# Mutating a nanobody against an LtfC/p132/Gp6 beta-sandwich domain

The target was an LtfC/p132/Gp6 beta-sandwich domain-containing protein from Actinomycetes, possibly a single domain of it. The site combined a proline-rich stretch near the N-terminus with neighboring strands that offered hydrophobic side chains and exposed backbone.

Target sequence: MTDIRRPTPTGNLNLPTVGDFTVSYEFSDGSDFPSAAELYFLIGRASGPQTRWDFTINGGVATLKIESEAVAQVKPQTPFWLMLGDLSTSPSTELEILTGRVKKVNANG

Starting nanobody: QLQLVESGGGLVQAGGSMRLSCAASRNTDDYHMGWHRQAPGKQRELVAKIEYILKIYADSVKGRFTISRDNTKNTVYLQMNSLKVEDTAVYYCAAQTIRTIQEYWGQGTQVTVSS

Backbone model:
Amino acid sequence: MTDIRRPTPTGNLNLPTVGDFTVSYEFSDGSDFPSAAELYFLIGRASGPQTRWDFTINGGVATLKIESEAVAQVKPQTPFWLMLGDLSTSPSTELEILTGRVKKVNANG
Amino acid sequence: QLQLVESGGGLVQAGGSMRLSCAASRNTDDYHMGWHRQAPGKQRELVAKIEYILKIYADSVKGRFTISRDNTKNTVYLQMNSLKVEDTAVYYCAAQTIRTIQEYWGQGTQVTVSS
Repeated sequence: MTDIRRPTPTGNLNLPTVGDFTVSYEFSDGSDFPSAAELYFLIGRASGPQTRWDFTINGGVATLKIESEAVAQVKPQTPFWLMLGDLSTSPSTELEILTGRVKKVNANG
Repeated sequence: QLQLVESGGGLVQAGGSMRLSCAASRNTDDYHMGWHRQAPGKQRELVAKIEYILKIYADSVKGRFTISRDNTKNTVYLQMNSLKVEDTAVYYCAAQTIRTIQEYWGQGTQVTVSS
């Protein structure tokens, strides 16, 4: 049996310089999230303290809102991971959806 | 390397619908595919994106726009419903490789929403 690990896709986490951060994810195929799923950002170097931001999951939509004070604490270029966990297994399974760096952006992009 | 060609833009009345297409020169499975838009005098903004197994929408279009992908046609779509005058912009198809930050952009298609 061959176990081939693919690299995690790369991208940016675009956080506003001012204001709250809101984002919603859906599966691209339109399916619901598993009933024991969790979706979250890990922000910070793996070797140091990390911040975890958890999504609220309702069926096919995962929604996150982070208040401006907490958003302001995250510095540009901080590494992040978007994680999808399945708590129905023991131990739970985790999938890295996306990794990269924080980018600070104006509200309209 | 990757070529992206947008189509489907034009003039539409407010409240109407329109579907944009982005034909890619090869299979899109290894790319984050998305739509951005730029209104005159404004910065380009993300509208919708497919990232791996997830998709994301800008707050201003959530519930009205749907991004989808047809792997058999190497095409990404943006279905735009309940269009508003403020949706008027040039819409760009974009692709980013899933292993790097290299980006490819189409030339854009104009969408004009009249009241």

Numbering is sequential along each chain and follows no antibody scheme. All structures and binding changes came from computational prediction, and none was measured experimentally.

In the starting model, the binder's CDR2 paired its backbone with target E26 and S28 and laid side chains against target Y25, F27 and I97. CDR3 followed the N-terminal stretch, where H32 of CDR1 also hydrogen-bonded to the backbone of target T10. Each trial was compared with the parent sequence, meaning the best design up to that point, and only favorable trials were carried forward.

## CDR1 and CDR3 along the N-terminal stretch

Trial 1 combined H to N at position 32 with Q to E at position 96 and was computed to be unfavorable. In the parent sequence, H32 bonded to the backbone of target T10, while Q96 only grazed target G11. The variant could not be placed reliably on the target, so its contacts were unknown and neither mutation could be singled out.

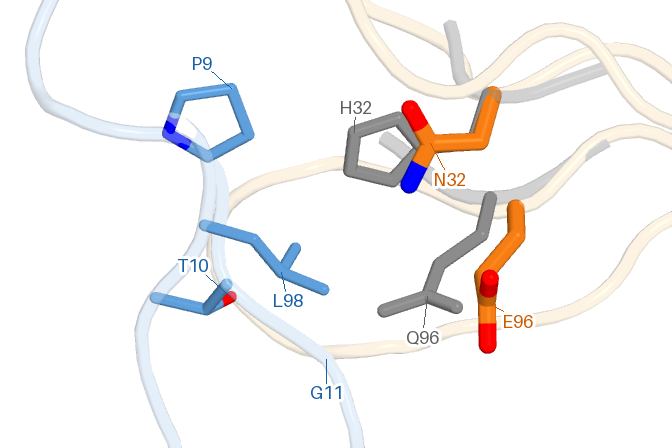
Mutations H to N at 32 and Q to E at 96, with old side chains gray, new ones orange and target P9, T10, G11 and L98 blue. Throughout, dashed lines are the polar contacts of just the one model drawn; some don't hold up in repeat predictions, and the text doesn't count them.

Trial 2, I to A at position 101, was computed to be neutral. Neither side chain held a consistent contact with the target, so trimming the isoleucine probably removed little in this background. The parent sequence kept I101.

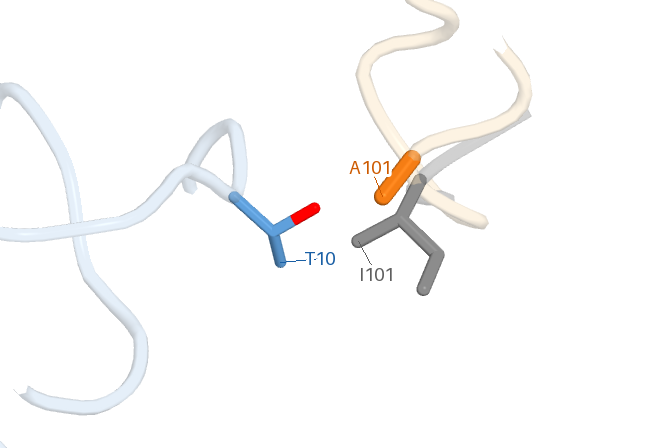
Mutation I to A at 101, with target T10.

In trial 3, Q to L at position 96 and R to L at position 99 were together computed to be unfavorable. Binder R99 had sat near the like-charged target R6, but it also rested on target P7 and hydrogen-bonded to its backbone. Leucine would remove both the repulsion and that bond. No dependable binding geometry emerged, and the role of position 96 remained open.

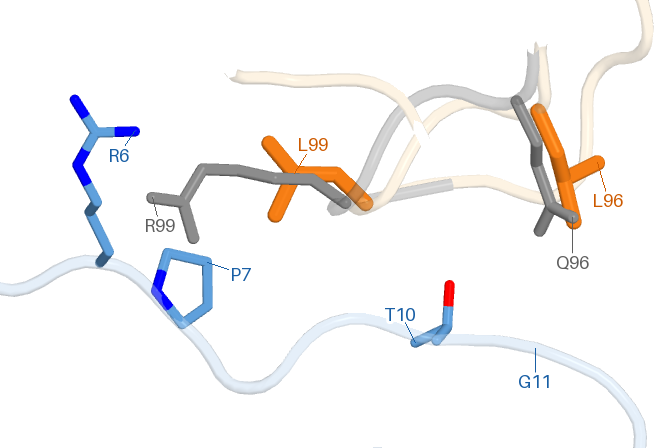
Mutations R to L at 99 and Q to L at 96, with target R6, P7, T10 and G11.

## CDR2 beside target I97

Trial 4 paired Y to S at position 52 with T to S at position 97 and was computed to be strongly favorable. Binder Y52 had lain against target R6, P9 and I97, with a hydrogen bond to R6. The smaller S52 still touched target I97 and now bonded to its backbone. Binder position 97 only brushed target T10, before and after.

Elsewhere, binder Q96 gained a hydrogen bond to target N12, and binder I101 settled against target T10. Removing the bulky ring may have let the loops seat more closely, although neither mutation was tested alone. This variant became the parent sequence.

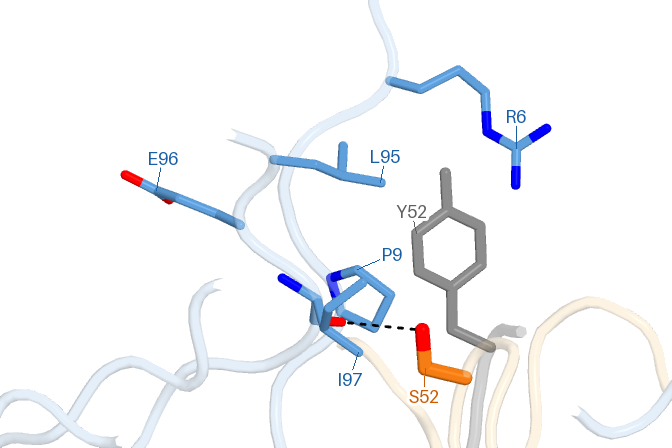
Mutation Y to S at 52, with target R6, P9 and I97.

## Contacts around target P9 to N12 and Y25

Trial 5 applied H to N at position 32 and Q to E at position 96 to the new parent sequence, where they were computed to be strongly unfavorable. Both original residues now made hydrogen bonds, H32 to target T10 and Q96 to target N12, so there may have been more to lose. Again the variant had no reliable placement.

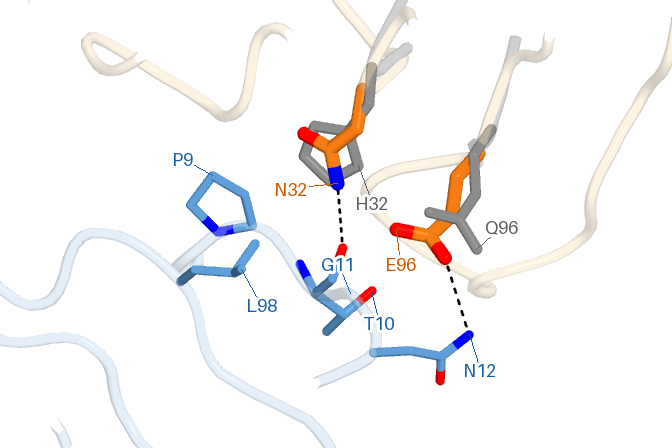
Mutations H to N at 32 and Q to E at 96, with target T10, N12 and L98.

On its own in trial 6, Q to E at position 96 was computed to be unfavorable. The hydrogen bond to target N12 gave way to a glancing contact, and binder S52 lost its packing against target I97. Glutamine can both donate and accept hydrogen bonds, whereas charged glutamate only accepts, which may have suited this spot less well.

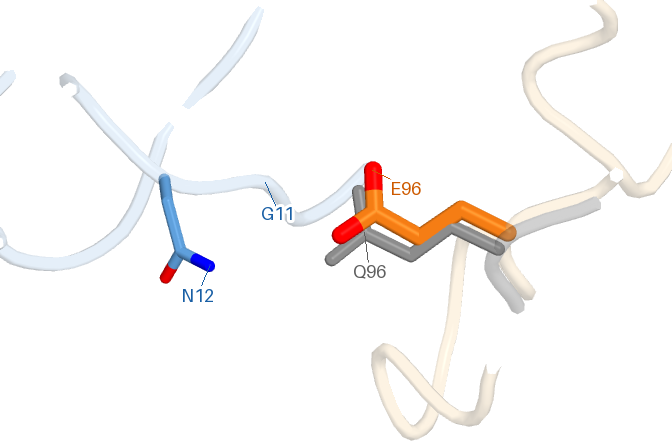
Mutation Q to E at 96, with target G11 and N12.

Trial 7 introduced I to L at position 56 and I to T at position 98, a pair computed to be neutral. Binder L56 still leaned on target Y25. Binder T98 kept the contact with target P9 and the backbone pairing with target T10, adding another hydrogen bond to T10. Reliance on backbone bonds could explain this tolerance. Neither mutation was retained.

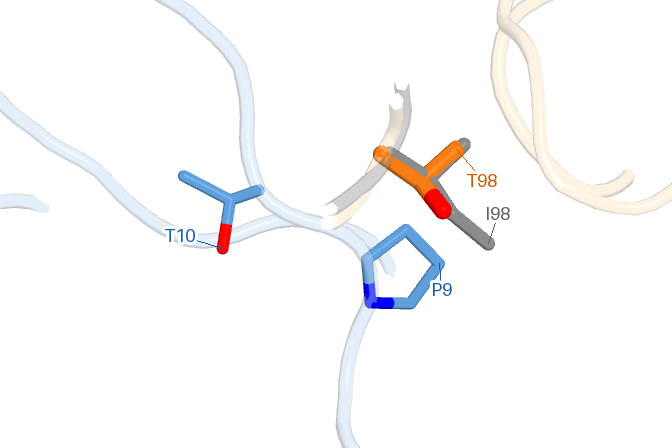
Mutation I to T at 98, with target P9 and T10.

In trial 8, I to A at position 101 was computed to be strongly unfavorable. Alanine lost the isoleucine's contact with target T10, and the bond from binder Q96 to target N12 also disappeared. The same mutation had been neutral in trial 2, when I101 had no stable partner. Its value apparently depended on how the rest of the binder positioned CDR3.

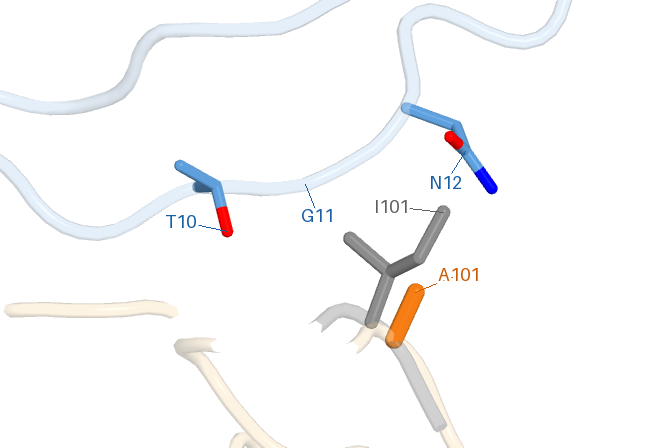
Mutation I to A at 101, with target T10, G11 and N12.

Trial 9, Q to E at position 96 plus I to T at position 98, was computed to be strongly unfavorable. Yet E96 bonded to target N12, and T98 preserved the contacts with target P9 and T10. Packing was lost between binder S52 and target I97 and between binder R99 and target P7, but each loss had appeared in a milder trial. The contacts did not explain the size of the penalty.

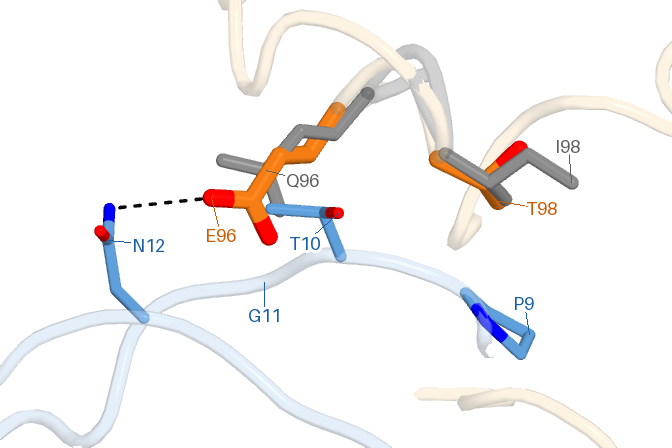
Mutations I to T at 98 and Q to E at 96, with target P9 through N12.

## The V23 to S28 segment and the CDR3 contacts

For trial 10, I to L at position 56 and R to T at position 99 were computed to make little difference. Binder L56 touched target V23 as well as Y25, while T99 gave up the arginine's contact with target P7. Relief of the repulsion near target R6 may have offset that loss. The parent sequence stayed unchanged.

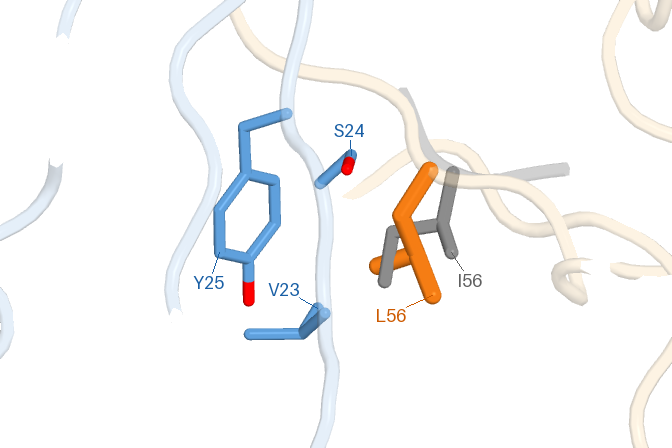
Mutation I to L at 56, with target V23, S24 and Y25.

Trial 11 changed K to R at position 55 and was computed to be neutral. Arginine kept the backbone pairing with target E26, then added a salt bridge to it and a hydrogen bond to the backbone of target S28. Such polar contacts compete with water, which may be why they brought no predicted gain. The binder kept K55.

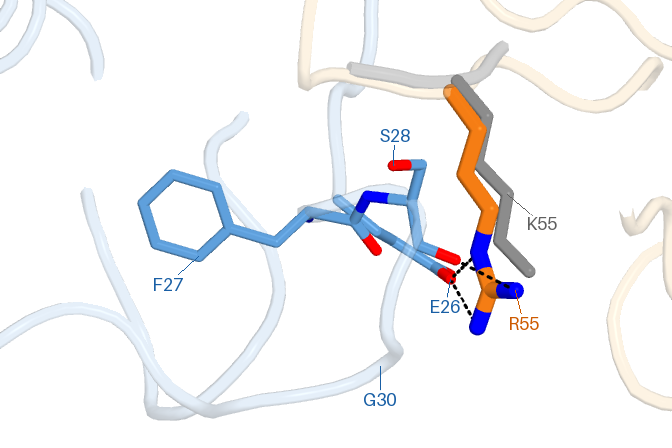
Mutation K to R at 55, with target E26, F27 and S28.

Together in trial 12, Q to H at position 96 and I to W at position 98 were computed to be strongly unfavorable. Binder H96 lost the bond to target N12. Binder W98 maintained the contacts with target P9 and T10, but binder I101 came away from T10. The missing amide, the large indole or both could have disturbed CDR3.

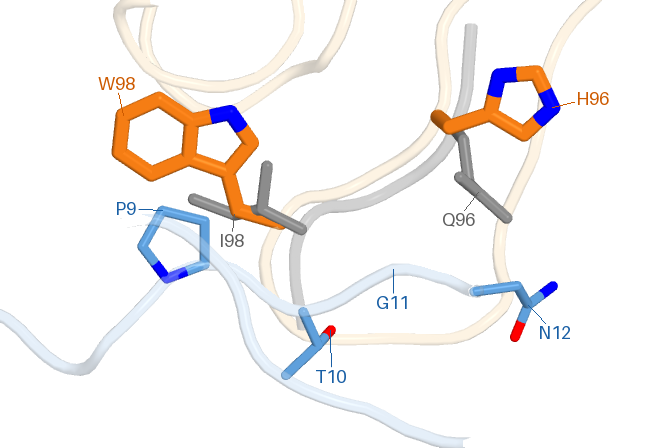
Mutations I to W at 98 and Q to H at 96, with target P9 through N12.

Trial 13 joined L to I at position 54 with R to K at position 99, and the result was computed to be strongly unfavorable. Binder L54 had reached target Y25, F27 and I97, whereas isoleucine, which branches closer to the backbone, reached only Y25. Binder K99 made no lasting contact. A similar loss at position 99 was tolerated in trial 10, making position 54 the likelier cause, though it was not isolated.

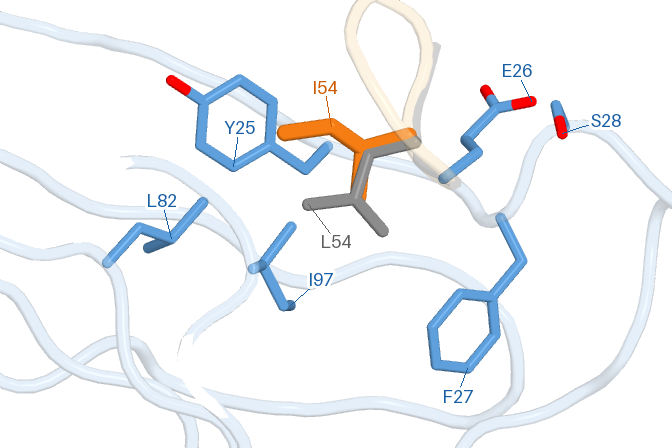
Mutation L to I at 54, with target Y25, F27 and I97.

## CDR1 at target T10

Tested alone in trial 14, H to N at position 32 was computed to be strongly unfavorable. Asparagine retained the hydrogen bond to the backbone of target T10, so that bond did not explain the result. Binder E51 lost contact with target L98, as did binder R99 with target P7, but both losses also occurred in the neutral trial 7. The shape of the histidine ring may have mattered.

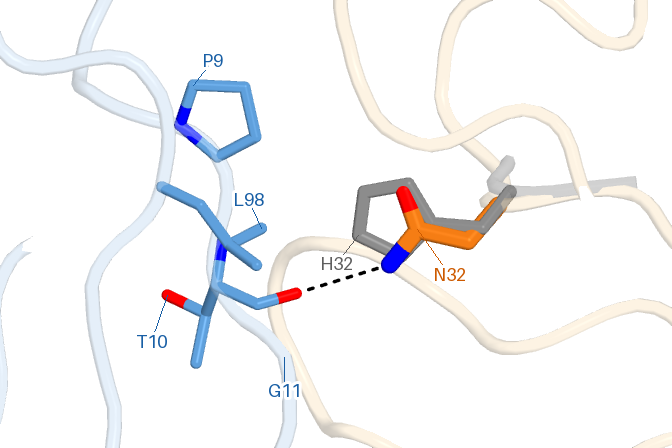
Mutation H to N at 32, with target P9, T10, G11 and L98.

Trial 15, H to I at position 32, was computed to be strongly unfavorable. An isoleucine side chain cannot form the hydrogen bond to target T10, and the prediction gave no trustworthy arrangement of the complex. Taken with trial 14, this suggested that the position needed both the polarity and the geometry of histidine.

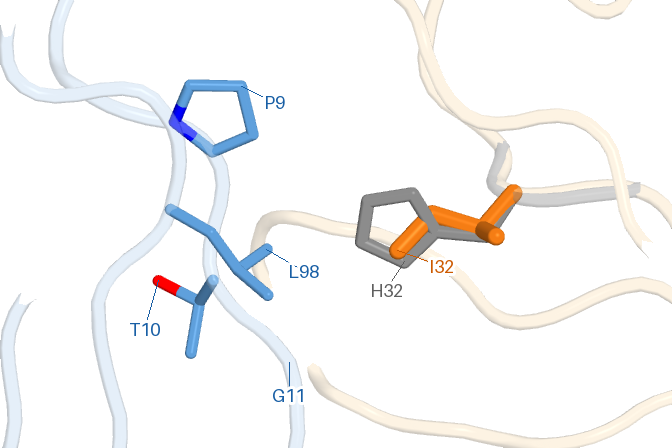
Mutation H to I at 32, laid onto the parent sequence's pose, with target P9, T10, G11 and L98.

## CDR2 against target F27 and I97

In trial 16, S to Y at position 52 and I to G at position 101 were computed to be strongly unfavorable. Tyrosine touched target P9 and I97 but lacked the serine's bond to the I97 backbone. Glycine lost the contact with target T10, and binder Q96 no longer bonded to target N12. Because shortening I101 alone had been very costly in trial 8, the penalty could not be assigned to tyrosine.

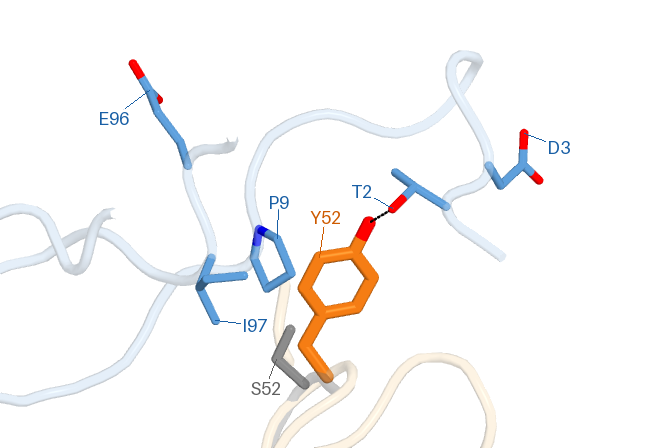
Mutation S to Y at 52, with target P9, E96 and I97.

Trial 17 made two mutations, I to T at position 53 and S to D at position 97, which were computed to be strongly unfavorable. Binder T53 kept its backbone bonds to target S28 but no longer packed against target F27 and I97. Binder D97, like serine, only skimmed target T10. Lost hydrophobic contact was a plausible cause, though the added charge could also have contributed.

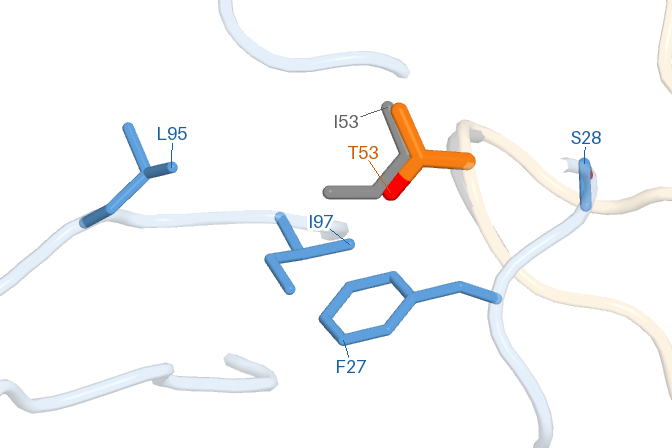
Mutation I to T at 53, with target F27, S28, L95 and I97.

In trial 18, L to M at position 54 was computed to be favorable. Methionine preserved the contacts with target Y25, F27 and I97 and extended them to target E26 and F33. Its longer, flexible, unbranched chain probably fitted this largely hydrophobic patch more fully than leucine or isoleucine did. The mutation was carried forward.

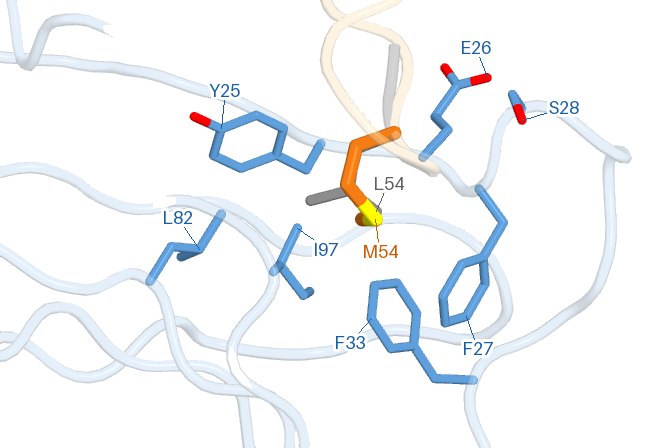
Mutation L to M at 54, with target Y25, E26, F27, F33 and I97.

## The whole interface

The best design came from trial 18 and carried Y to S at position 52, L to M at position 54 and T to S at position 97. Together these were computed to be strongly favorable relative to the start, and the interface was predicted with confidence.

Final nanobody: QLQLVESGGGLVQAGGSMRLSCAASRNTDDYHMGWHRQAPGKQRELVAKIESIMKIYADSVKGRFTISRDNTKNTVYLQMNSLKVEDTAVYYCAAQSIRTIQEYWGQGTQVTVSS

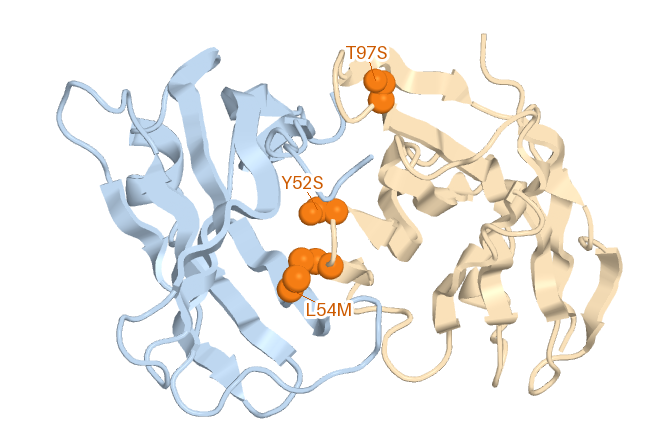
The final complex, with the target pale blue, the binder pale orange and side chains that differ from the start as orange spheres.

For this target, the predictions favored a binder that paired its backbone with two segments: positions 53 and 55 with target S28 and E26, and position 98 with target T10. In CDR2, they favored hydrophobic side chains that reached target F27 and I97, namely isoleucine at 53 and methionine at 54. A small hydrogen-bonding serine at 52 was favored in combination with serine at 97. Along target T10 to N12, the preferred binder residues were histidine at 32, an uncharged glutamine at 96 and, once it could reach T10, a bulky aliphatic isoleucine at 101.

The predictions argued against replacing binder H32, placing an acid at 96 or shortening an engaged I101. Isoleucine at 54, threonine at 53 and tryptophan at 98 also looked risky, though each was tested only alongside another mutation. Arginine at 55 was tolerated, as was leucine at 56 paired with threonine at 98 or 99, but their added contacts did not improve predicted binding.